Student: How does a binder grip a patch of exposed hydrophobic side chains mixed with glycines and serines and edged by lysines? That is the problem posed by this site on the anti-sigma F factor antagonist from Lachnospiraceae.

The target is: MKTENKLEMISPMVKNSGATYRVKEHCLIVELKSDLDHHVSIQVKEHSDRIIQTENIRHVIFDFSNTSFMDSSGIGVIMGRYKQVKFTGGSLAVTGITPPVDRILKISGLYKIIQKYETIKEALNAF

The starting minibinder, of 78 residues, is: DEEEDLDEDEFVEAFFRVMDYLDAIKEARRRGDYEAMRELIREALSNPKARRLFVKLTKLFDPELSEEVEEIEEEIDQ

Co-folded model of the target and the binder:
Amino acid sequence: MKTENKLEMISPMVKNSGATYRVKEHCLIVELKSDLDHHVSIQVKEHSDRIIQTENIRHVIFDFSNTSFMDSSGIGVIMGRYKQVKFTGGSLAVTGITPPVDRILKISGLYKIIQKYETIKEALNAF
Amino acid sequence: DEEEDLDEDEFVEAFFRVMDYLDAIKEARRRGDYEAMRELIREALSNPKARRLFVKLTKLFDPELSEEVEEIEEEIDQ
Repeated sequence: MKTENKLEMISPMVKNSGATYRVKEHCLIVELKSDLDHHVSIQVKEHSDRIIQTENIRHVIFDFSNTSFMDSSGIGVIMGRYKQVKFTGGSLAVTGITPPVDRILKISGLYKIIQKYETIKEALNAF
Repeated sequence: DEEEDLDEDEFVEAFFRVMDYLDAIKEARRRGDYEAMRELIREALSNPKARRLFVKLTKLFDPELSEEVEEIEEEIDQ
């Protein structure tokens, strides 16, 4: 069992390498592991769609602590999740925002519809 | 200016409409159909609820497209 014993061969293309997902208190928490570019946005859309369809999700949190950039695809995936949870009266929040991402969110107007918190815990408490 | 007066639902609708314009423009540019690209830009700029957001997002993410958008914007505003 030596080589199969979790060298955790670091595959650069691990299927969910762009984000991790967990559910807590009817909230889907998406922790971004890299920049939210086109490829990561496709992965996030696919995984979050499945979770929202199969779990009782009311709210979504995106954690940007390890993210310094996103493109228009990234904004699109955030808006898509917002639309899904808004339909049932839920909310979308962002945490761990860095200055470059803050600028993108401000210019694009997303703060009109989403809330920024410093931490995941603060966002969970605000729901 | 009309974008700033939008409520949340209108903003979301305008946002996705802008994304549709951007996707169509990128596809036209990819295939070399610059006439279709310019017509799509004019259409986006003629949509009062989406125009301002369209200009902002092109400037933010696609500087070359933003130059073309500005040229067409000036043509429309004459």

Tutor: The binder's first helix lies across target I75, M79 and I113, and its third helix meets target I104, I107 and S108. Every structure here, and every gain, loss or tie, is a computational estimate rather than a measurement. Replacements are always in the binder, and each mutant is built on and compared with the current lead, initially the starting design.

Student: Do F15L and F61W together impair binding?

Tutor: No, predicted binding is left about intact. L15 keeps the phenylalanine's partners, target I75, M79 and L110. W61 gives up target I104 but reaches F69 and hydrogen bonds to the M70 backbone, possibly an even trade. Neither replacement is kept.

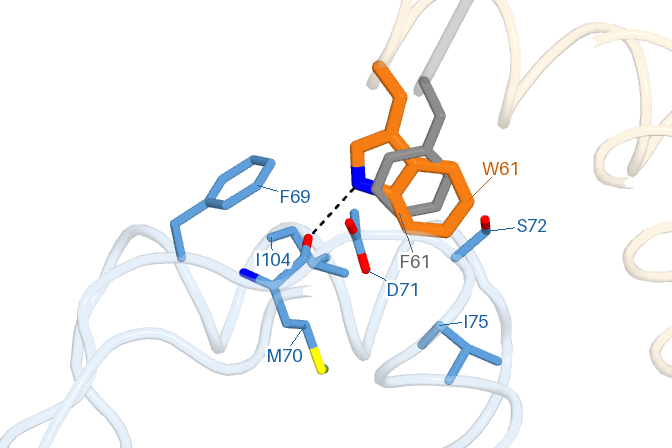
F61W beside target F69, M70, D71, S72, I75 and I104, with the old side chain gray, the new one orange and the target blue. Here and below, any dashes link polar atoms that lie close in one sampled model; the text goes by what most predictions agree on, which may be fewer bonds.

Student: With D9N and F61L, would the complex be more or less stable?

Tutor: Less stable, by prediction. Position 9 loses only a glancing contact with target K86, while L61 keeps target S72 and I75 but loses D71 and I104. That lost coverage may be the cost, though the replacements aren't separated.

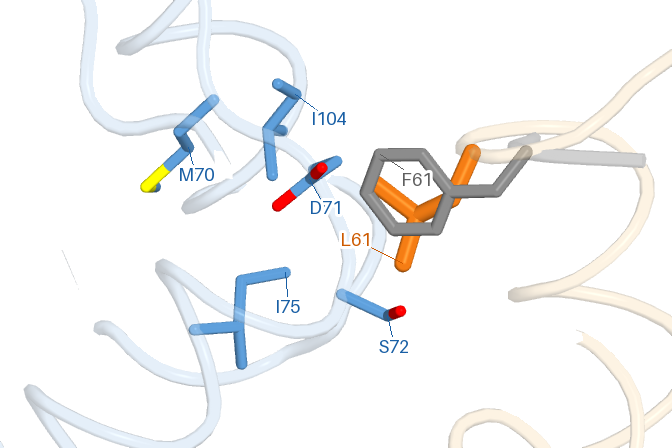
F61L with target M70, D71, S72, I75 and I104.

Student: Would F11L with M19L be a gain or a loss?

Tutor: A predicted gain, and this mutant becomes the current lead. L11 stays against target K112 and I113 but leaves G109. L19 adds target I75 to the methionine's contact with S72, and binder F15 now reaches target I113. A branched leucine against isoleucine plausibly buries more nonpolar surface, but the credit belongs to the pair.

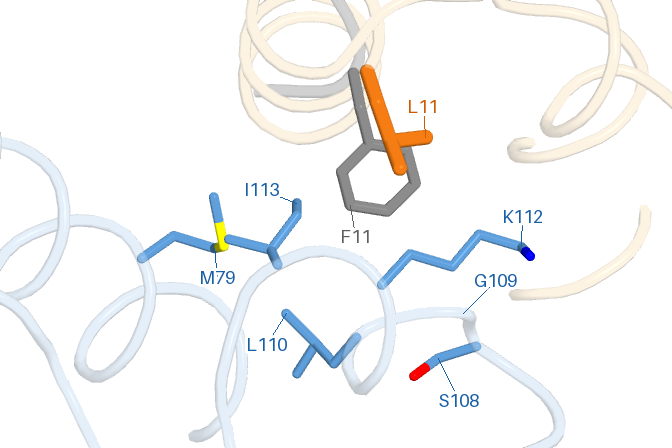
F11L among target M79, S108, G109, L110, K112 and I113.

Student: Is binding worse or better with L11Y and F15M?

Tutor: Better, as modelled, so both join L19 in the current lead. Where leucine met only target K112 and I113, Y11 also lies against S108 and G109 and hydrogen bonds to the backbone of S108, G109 and L110. Binder L6 gains a backbone hydrogen bond to target K112. M15 keeps target I75, M79 and S108 but withdraws from G109, L110 and I113, perhaps leaving room for the tyrosine.

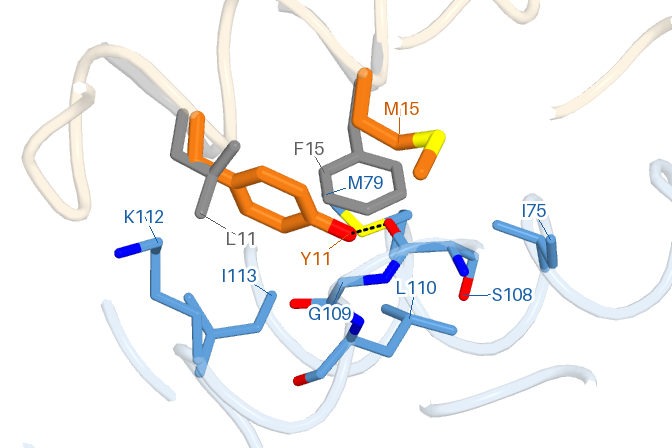
F15M and L11Y with target I75, M79, S108, G109, L110, K112 and I113.

Student: What is the verdict on E27A with A36R: tighter, looser or the same?

Tutor: About the same predicted binding. Both positions stay off the interface, which probably explains why the changes in charge matter so little.

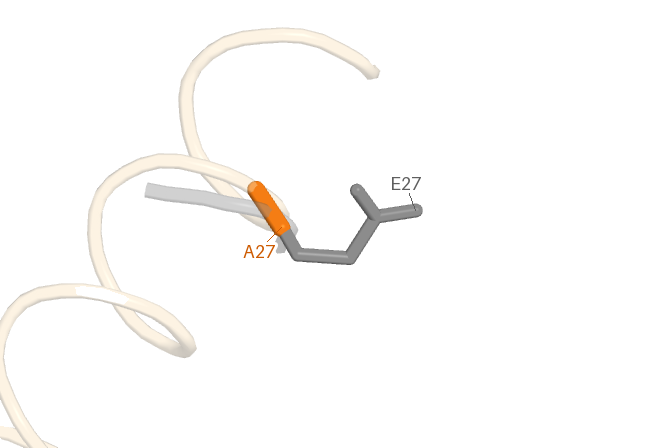
E27A, with no target residue near enough to draw.

Student: Is the mutant with D9M and Y11L a weaker or stronger partner?

Tutor: Weaker, the prediction suggests. Position 9 engages the target with neither side chain. L11 retains only target K112 and has no hydroxyl for the tyrosine's hydrogen bonds, and binder L6 loses its backbone bond too. Losing the tyrosine is the likely cause.

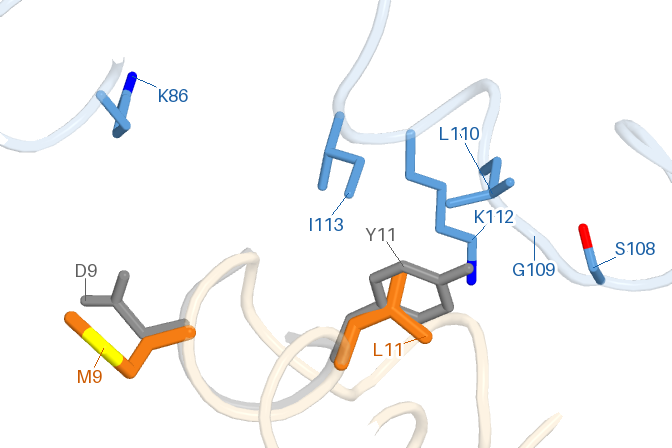
Y11L and D9M with target K86, S108, G109, L110, K112 and I113.

Student: Does V12M with L19S harm binding?

Tutor: Yes, predicted binding is badly impaired. M12 keeps the valine's contacts with target M79, Y82 and I113 and adds K83. S19, however, loses target I75 and only grazes S72. A small polar side chain probably leaves that hydrophobic surface uncovered, although M12 may share the blame.

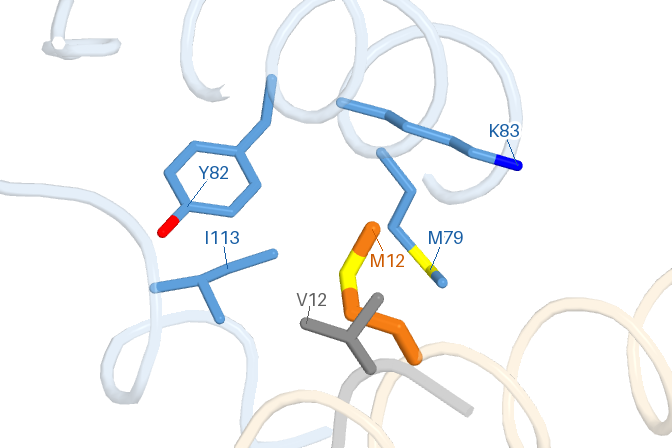
V12M with target M79, Y82, K83 and I113.

Student: If A36R and V55L went in, would the complex gain or lose stability?

Tutor: It is computed to be about equally stable. Neither position holds the target, before or after. A salt bridge appears between binder E8 and target K86 without evident benefit.

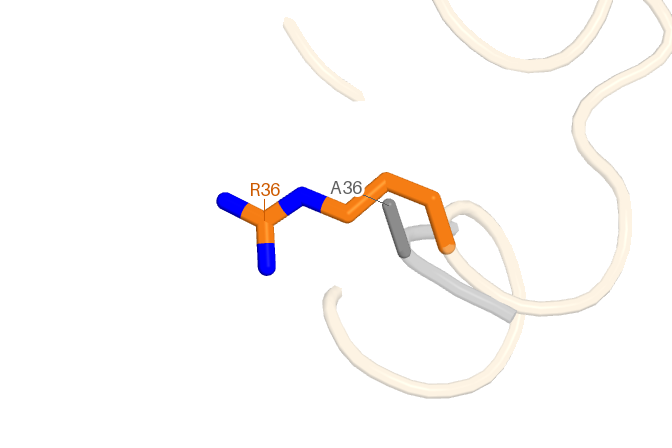
A36R, with no target residue within drawing range.

Student: Are E3I and F16D a gain or a loss?

Tutor: Neither, by prediction. Position 3 only skims the target either way. F16 lay against target M79 and K83, whereas D16 forms a salt bridge with K83. Lysine offers both a hydrocarbon stem and a charged tip, so either chemistry may serve here.

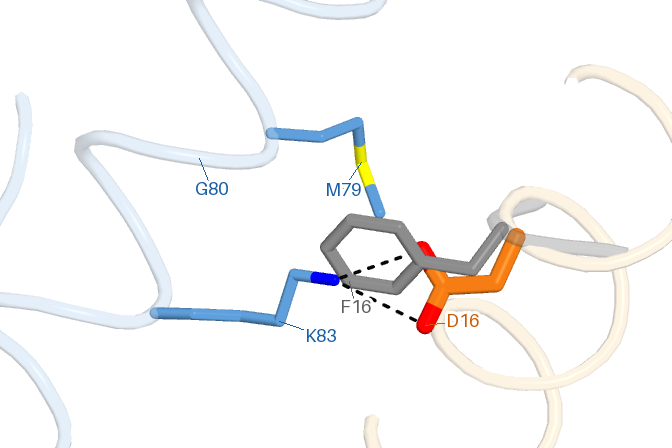
F16D with target M79, G80 and K83.

Student: Is binding better or worse with D9E and I76L?

Tutor: Essentially unchanged in the model. Both replacements are conservative, and neither the old nor the new side chains make lasting contact with the target.

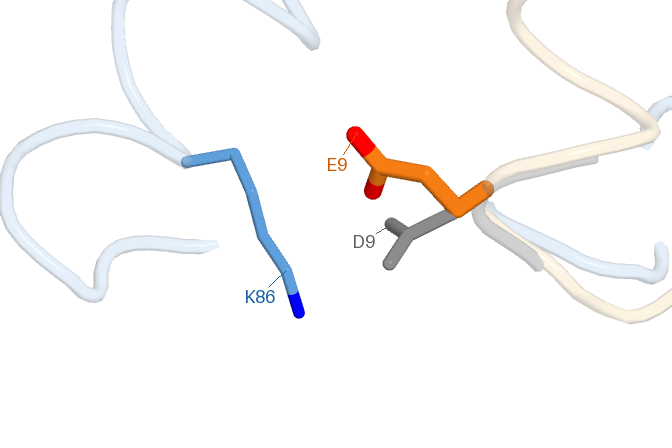
D9E near target K86.

Student: Tighter, looser or the same with K56M and F61S?

Tutor: Looser, as predicted. M56 meets target I107 as the lysine did. F61 spanned target F69, D71, S72, I75 and I104, but S61 keeps only D71. Serine seems too small and polar to cover this patch.

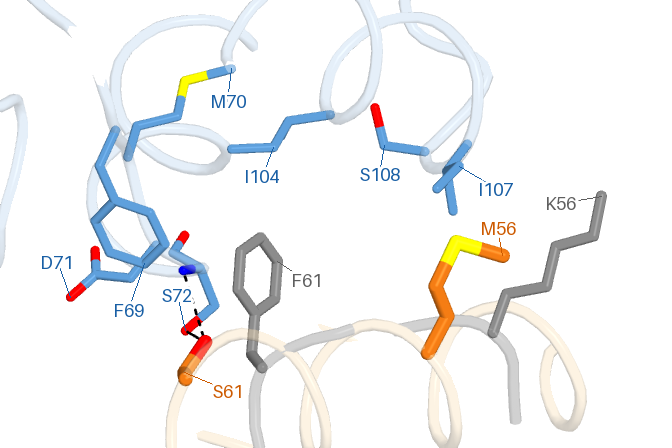
F61S and K56M with target F69, M70, D71, S72, I104, I107 and S108.

Student: Do E4D and L22F make a weaker or stronger partner?

Tutor: Apparently neither, going by the prediction. Position 4 still just brushes target K112. F22 settles against target S72, which leucine only grazed, but a serine offers a ring little nonpolar surface to bury.

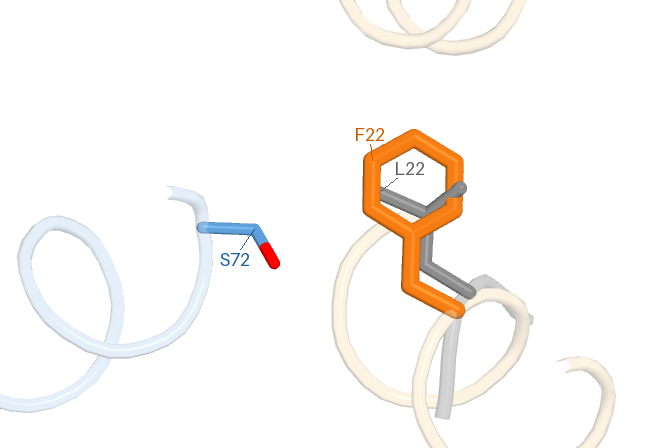
L22F beside target S72.

Student: Do I25A and Q78A impair binding?

Tutor: No, modelled binding holds about level. Both replacements trim side chains that lie outside the interface.

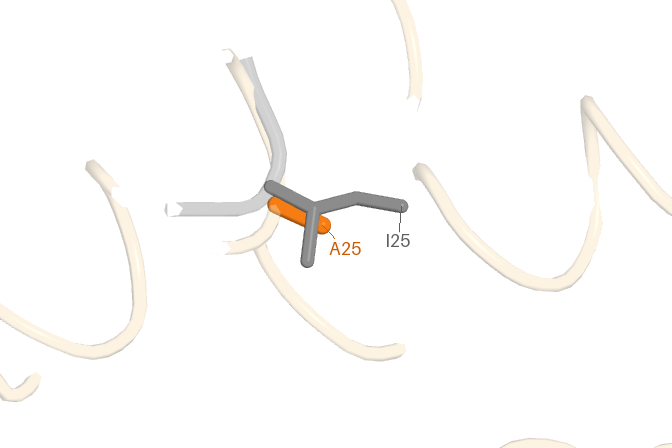
I25A, with no target residue close enough to show.

Student: Would L6M and E8P leave the complex more or less stable?

Tutor: About equally stable, computationally. M6 preserves the hydrogen bond to target K112, which uses the binder's backbone and so needn't depend on leucine. P8 has only light contact with target K112 and I113, where glutamate rested on I113, while binder Y11 picks up target M79 and L110.

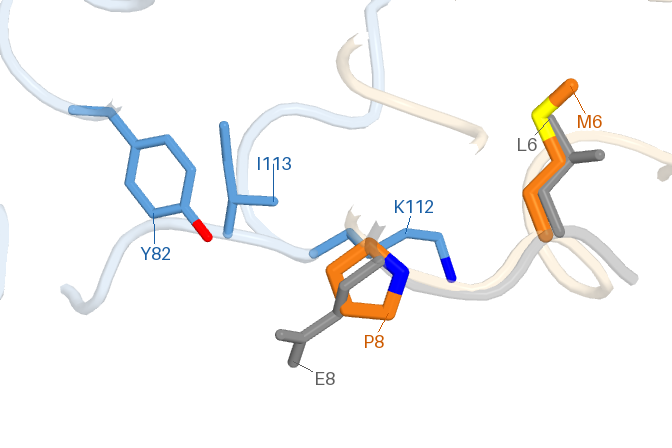
E8P with target Y82, K112 and I113.

Student: Would Y11E with L60I be a gain or a loss?

Tutor: A large predicted loss. E11 makes a salt bridge with target K112 but gives up the tyrosine's packing and backbone hydrogen bonds, and binder L6 loses its bond as well. I60 keeps target I107 but loses I104. Both may hurt, and an exposed ion pair seems poor compensation.

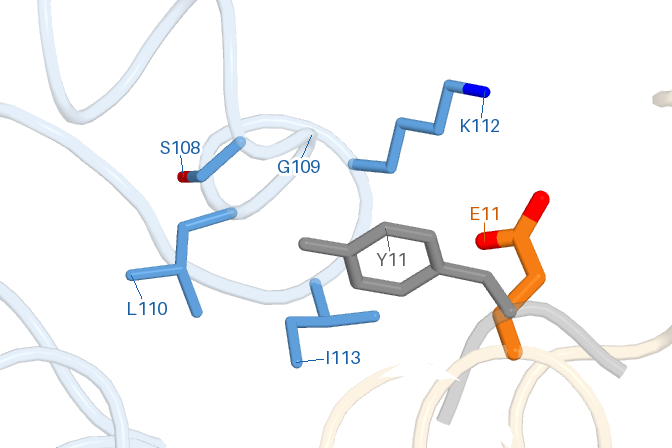
Y11E with target S108, G109, L110, K112 and I113.

Student: Is binding worse or better with E8K and F61L?

Tutor: Neither; the prediction hardly moves. K8 rests on target I113 as glutamate did, despite the reversed charge. L61 loses target I75 but holds F69, D71, S72 and I104. The earlier F61L mutant lost D71 and I104, so leucine's adequacy may depend on how it sits in a given design.

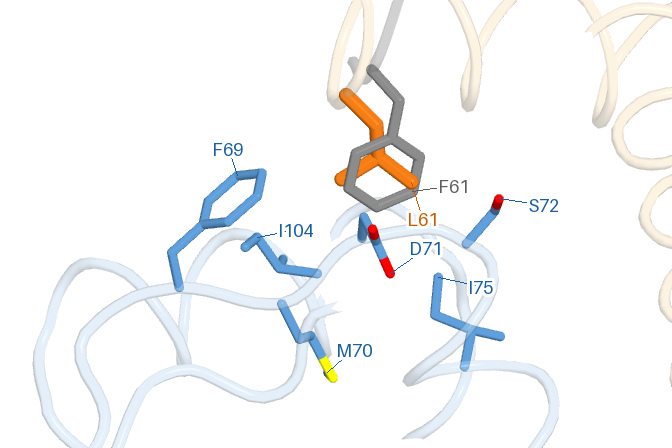
F61L among target F69, M70, D71, S72, I75 and I104.

Student: And the verdict on F16D with Q78A?

Tutor: About the same computed binding. Position 78 stays clear of the target, and D16 again trades the ring's contacts with target M79 and K83 for a salt bridge to K83. This supports the idea that position 16 can do without a ring.

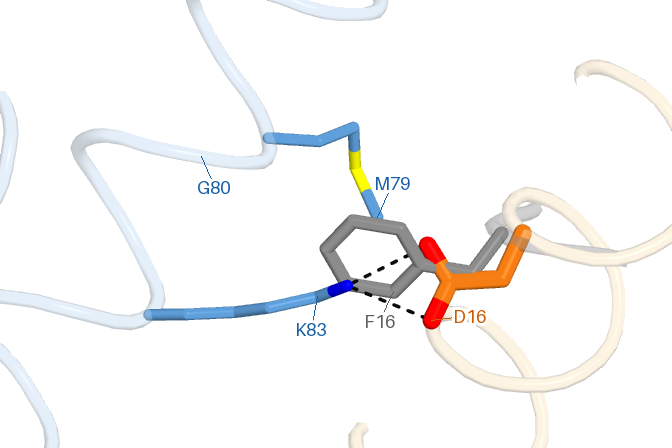
F16D beside target M79, G80 and K83.

Student: Is the mutant with L19N and L60Y weaker or stronger?

Tutor: Weaker, it appears from the model. N19 only skirts target S72, I75 and G76, where leucine sat firmly on S72 and I75. Y60 keeps target I104 and I107 and adds R103, but binder F61 loses target I104. Crowding could contribute, though the resemblance to the L19S mutant points toward position 19.

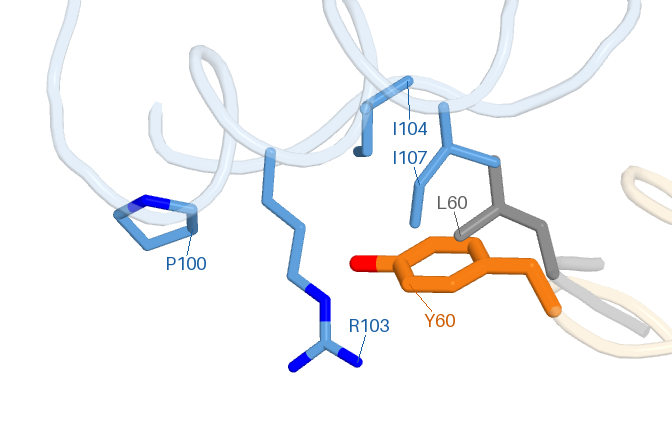
L60Y with target P100, R103, I104 and I107.

Student: Do D9N and Y11K impair binding?

Tutor: Yes, predicted binding falls sharply. N9 gains a hydrogen bond to target K86, but K11 retains none of the tyrosine's contacts and may be repelled by target K112. Binder L6 loses its backbone bond, and binder M15 shifts from target I75 and S108 to L110.

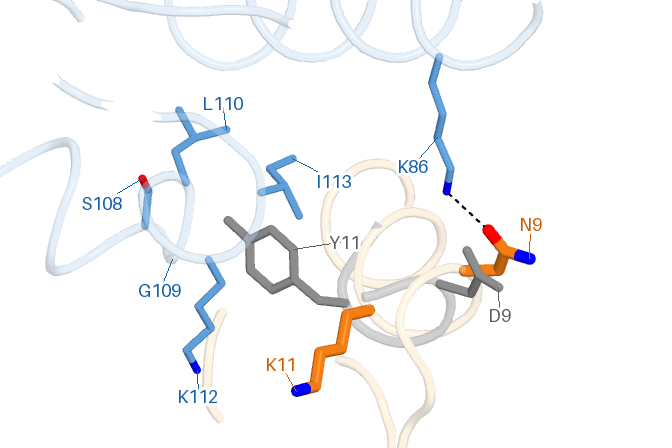
Y11K and D9N with target K86, S108, G109, L110, K112 and I113.

Student: Which design comes out best overall?

Tutor: The one carrying F11Y, F15M and M19L relative to the start. It is predicted to bind far better than the starting design, with a confidently modelled interface.

Its sequence is: DEEEDLDEDEYVEAMFRVLDYLDAIKEARRRGDYEAMRELIREALSNPKARRLFVKLTKLFDPELSEEVEEIEEEIDQ

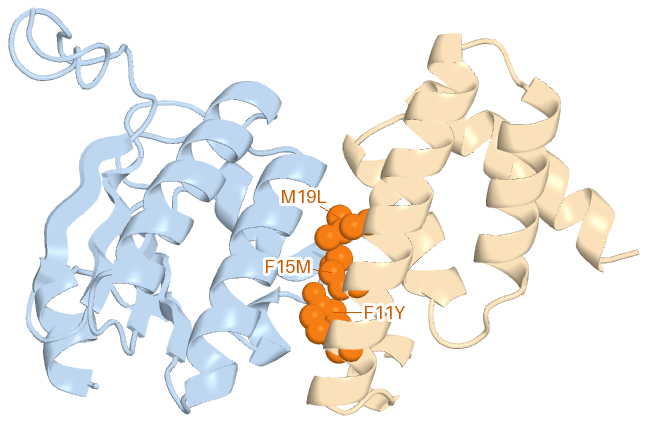
The whole final complex, with the target pale blue, the binder pale orange and the side chains that differ from the start as orange spheres.

Student: So what does this target want from a binder?

Tutor: The predictions favor tyrosine at binder position 11, with its ring against target K112 and I113 and its hydroxyl reaching the backbone from S108 to L110. They favor nonpolar side chains along the same helix: V12 and M15 over target M79, and leucine at 19 over target I75. On the third helix, binder L60 covers target I104 and I107, and position 61 suits a large hydrophobic residue such as phenylalanine, with leucine tolerated only in some settings.

Binder position 16 accepts a ring or an acid beside target K83, and the peripheral and distant replacements show no predicted benefit. Since replacements come in pairs, individual blame is inferred, but the predictions argue against either charge at 11, small polar residues at 19 or 61, and giving up the central contacts for polar bonds at the rim.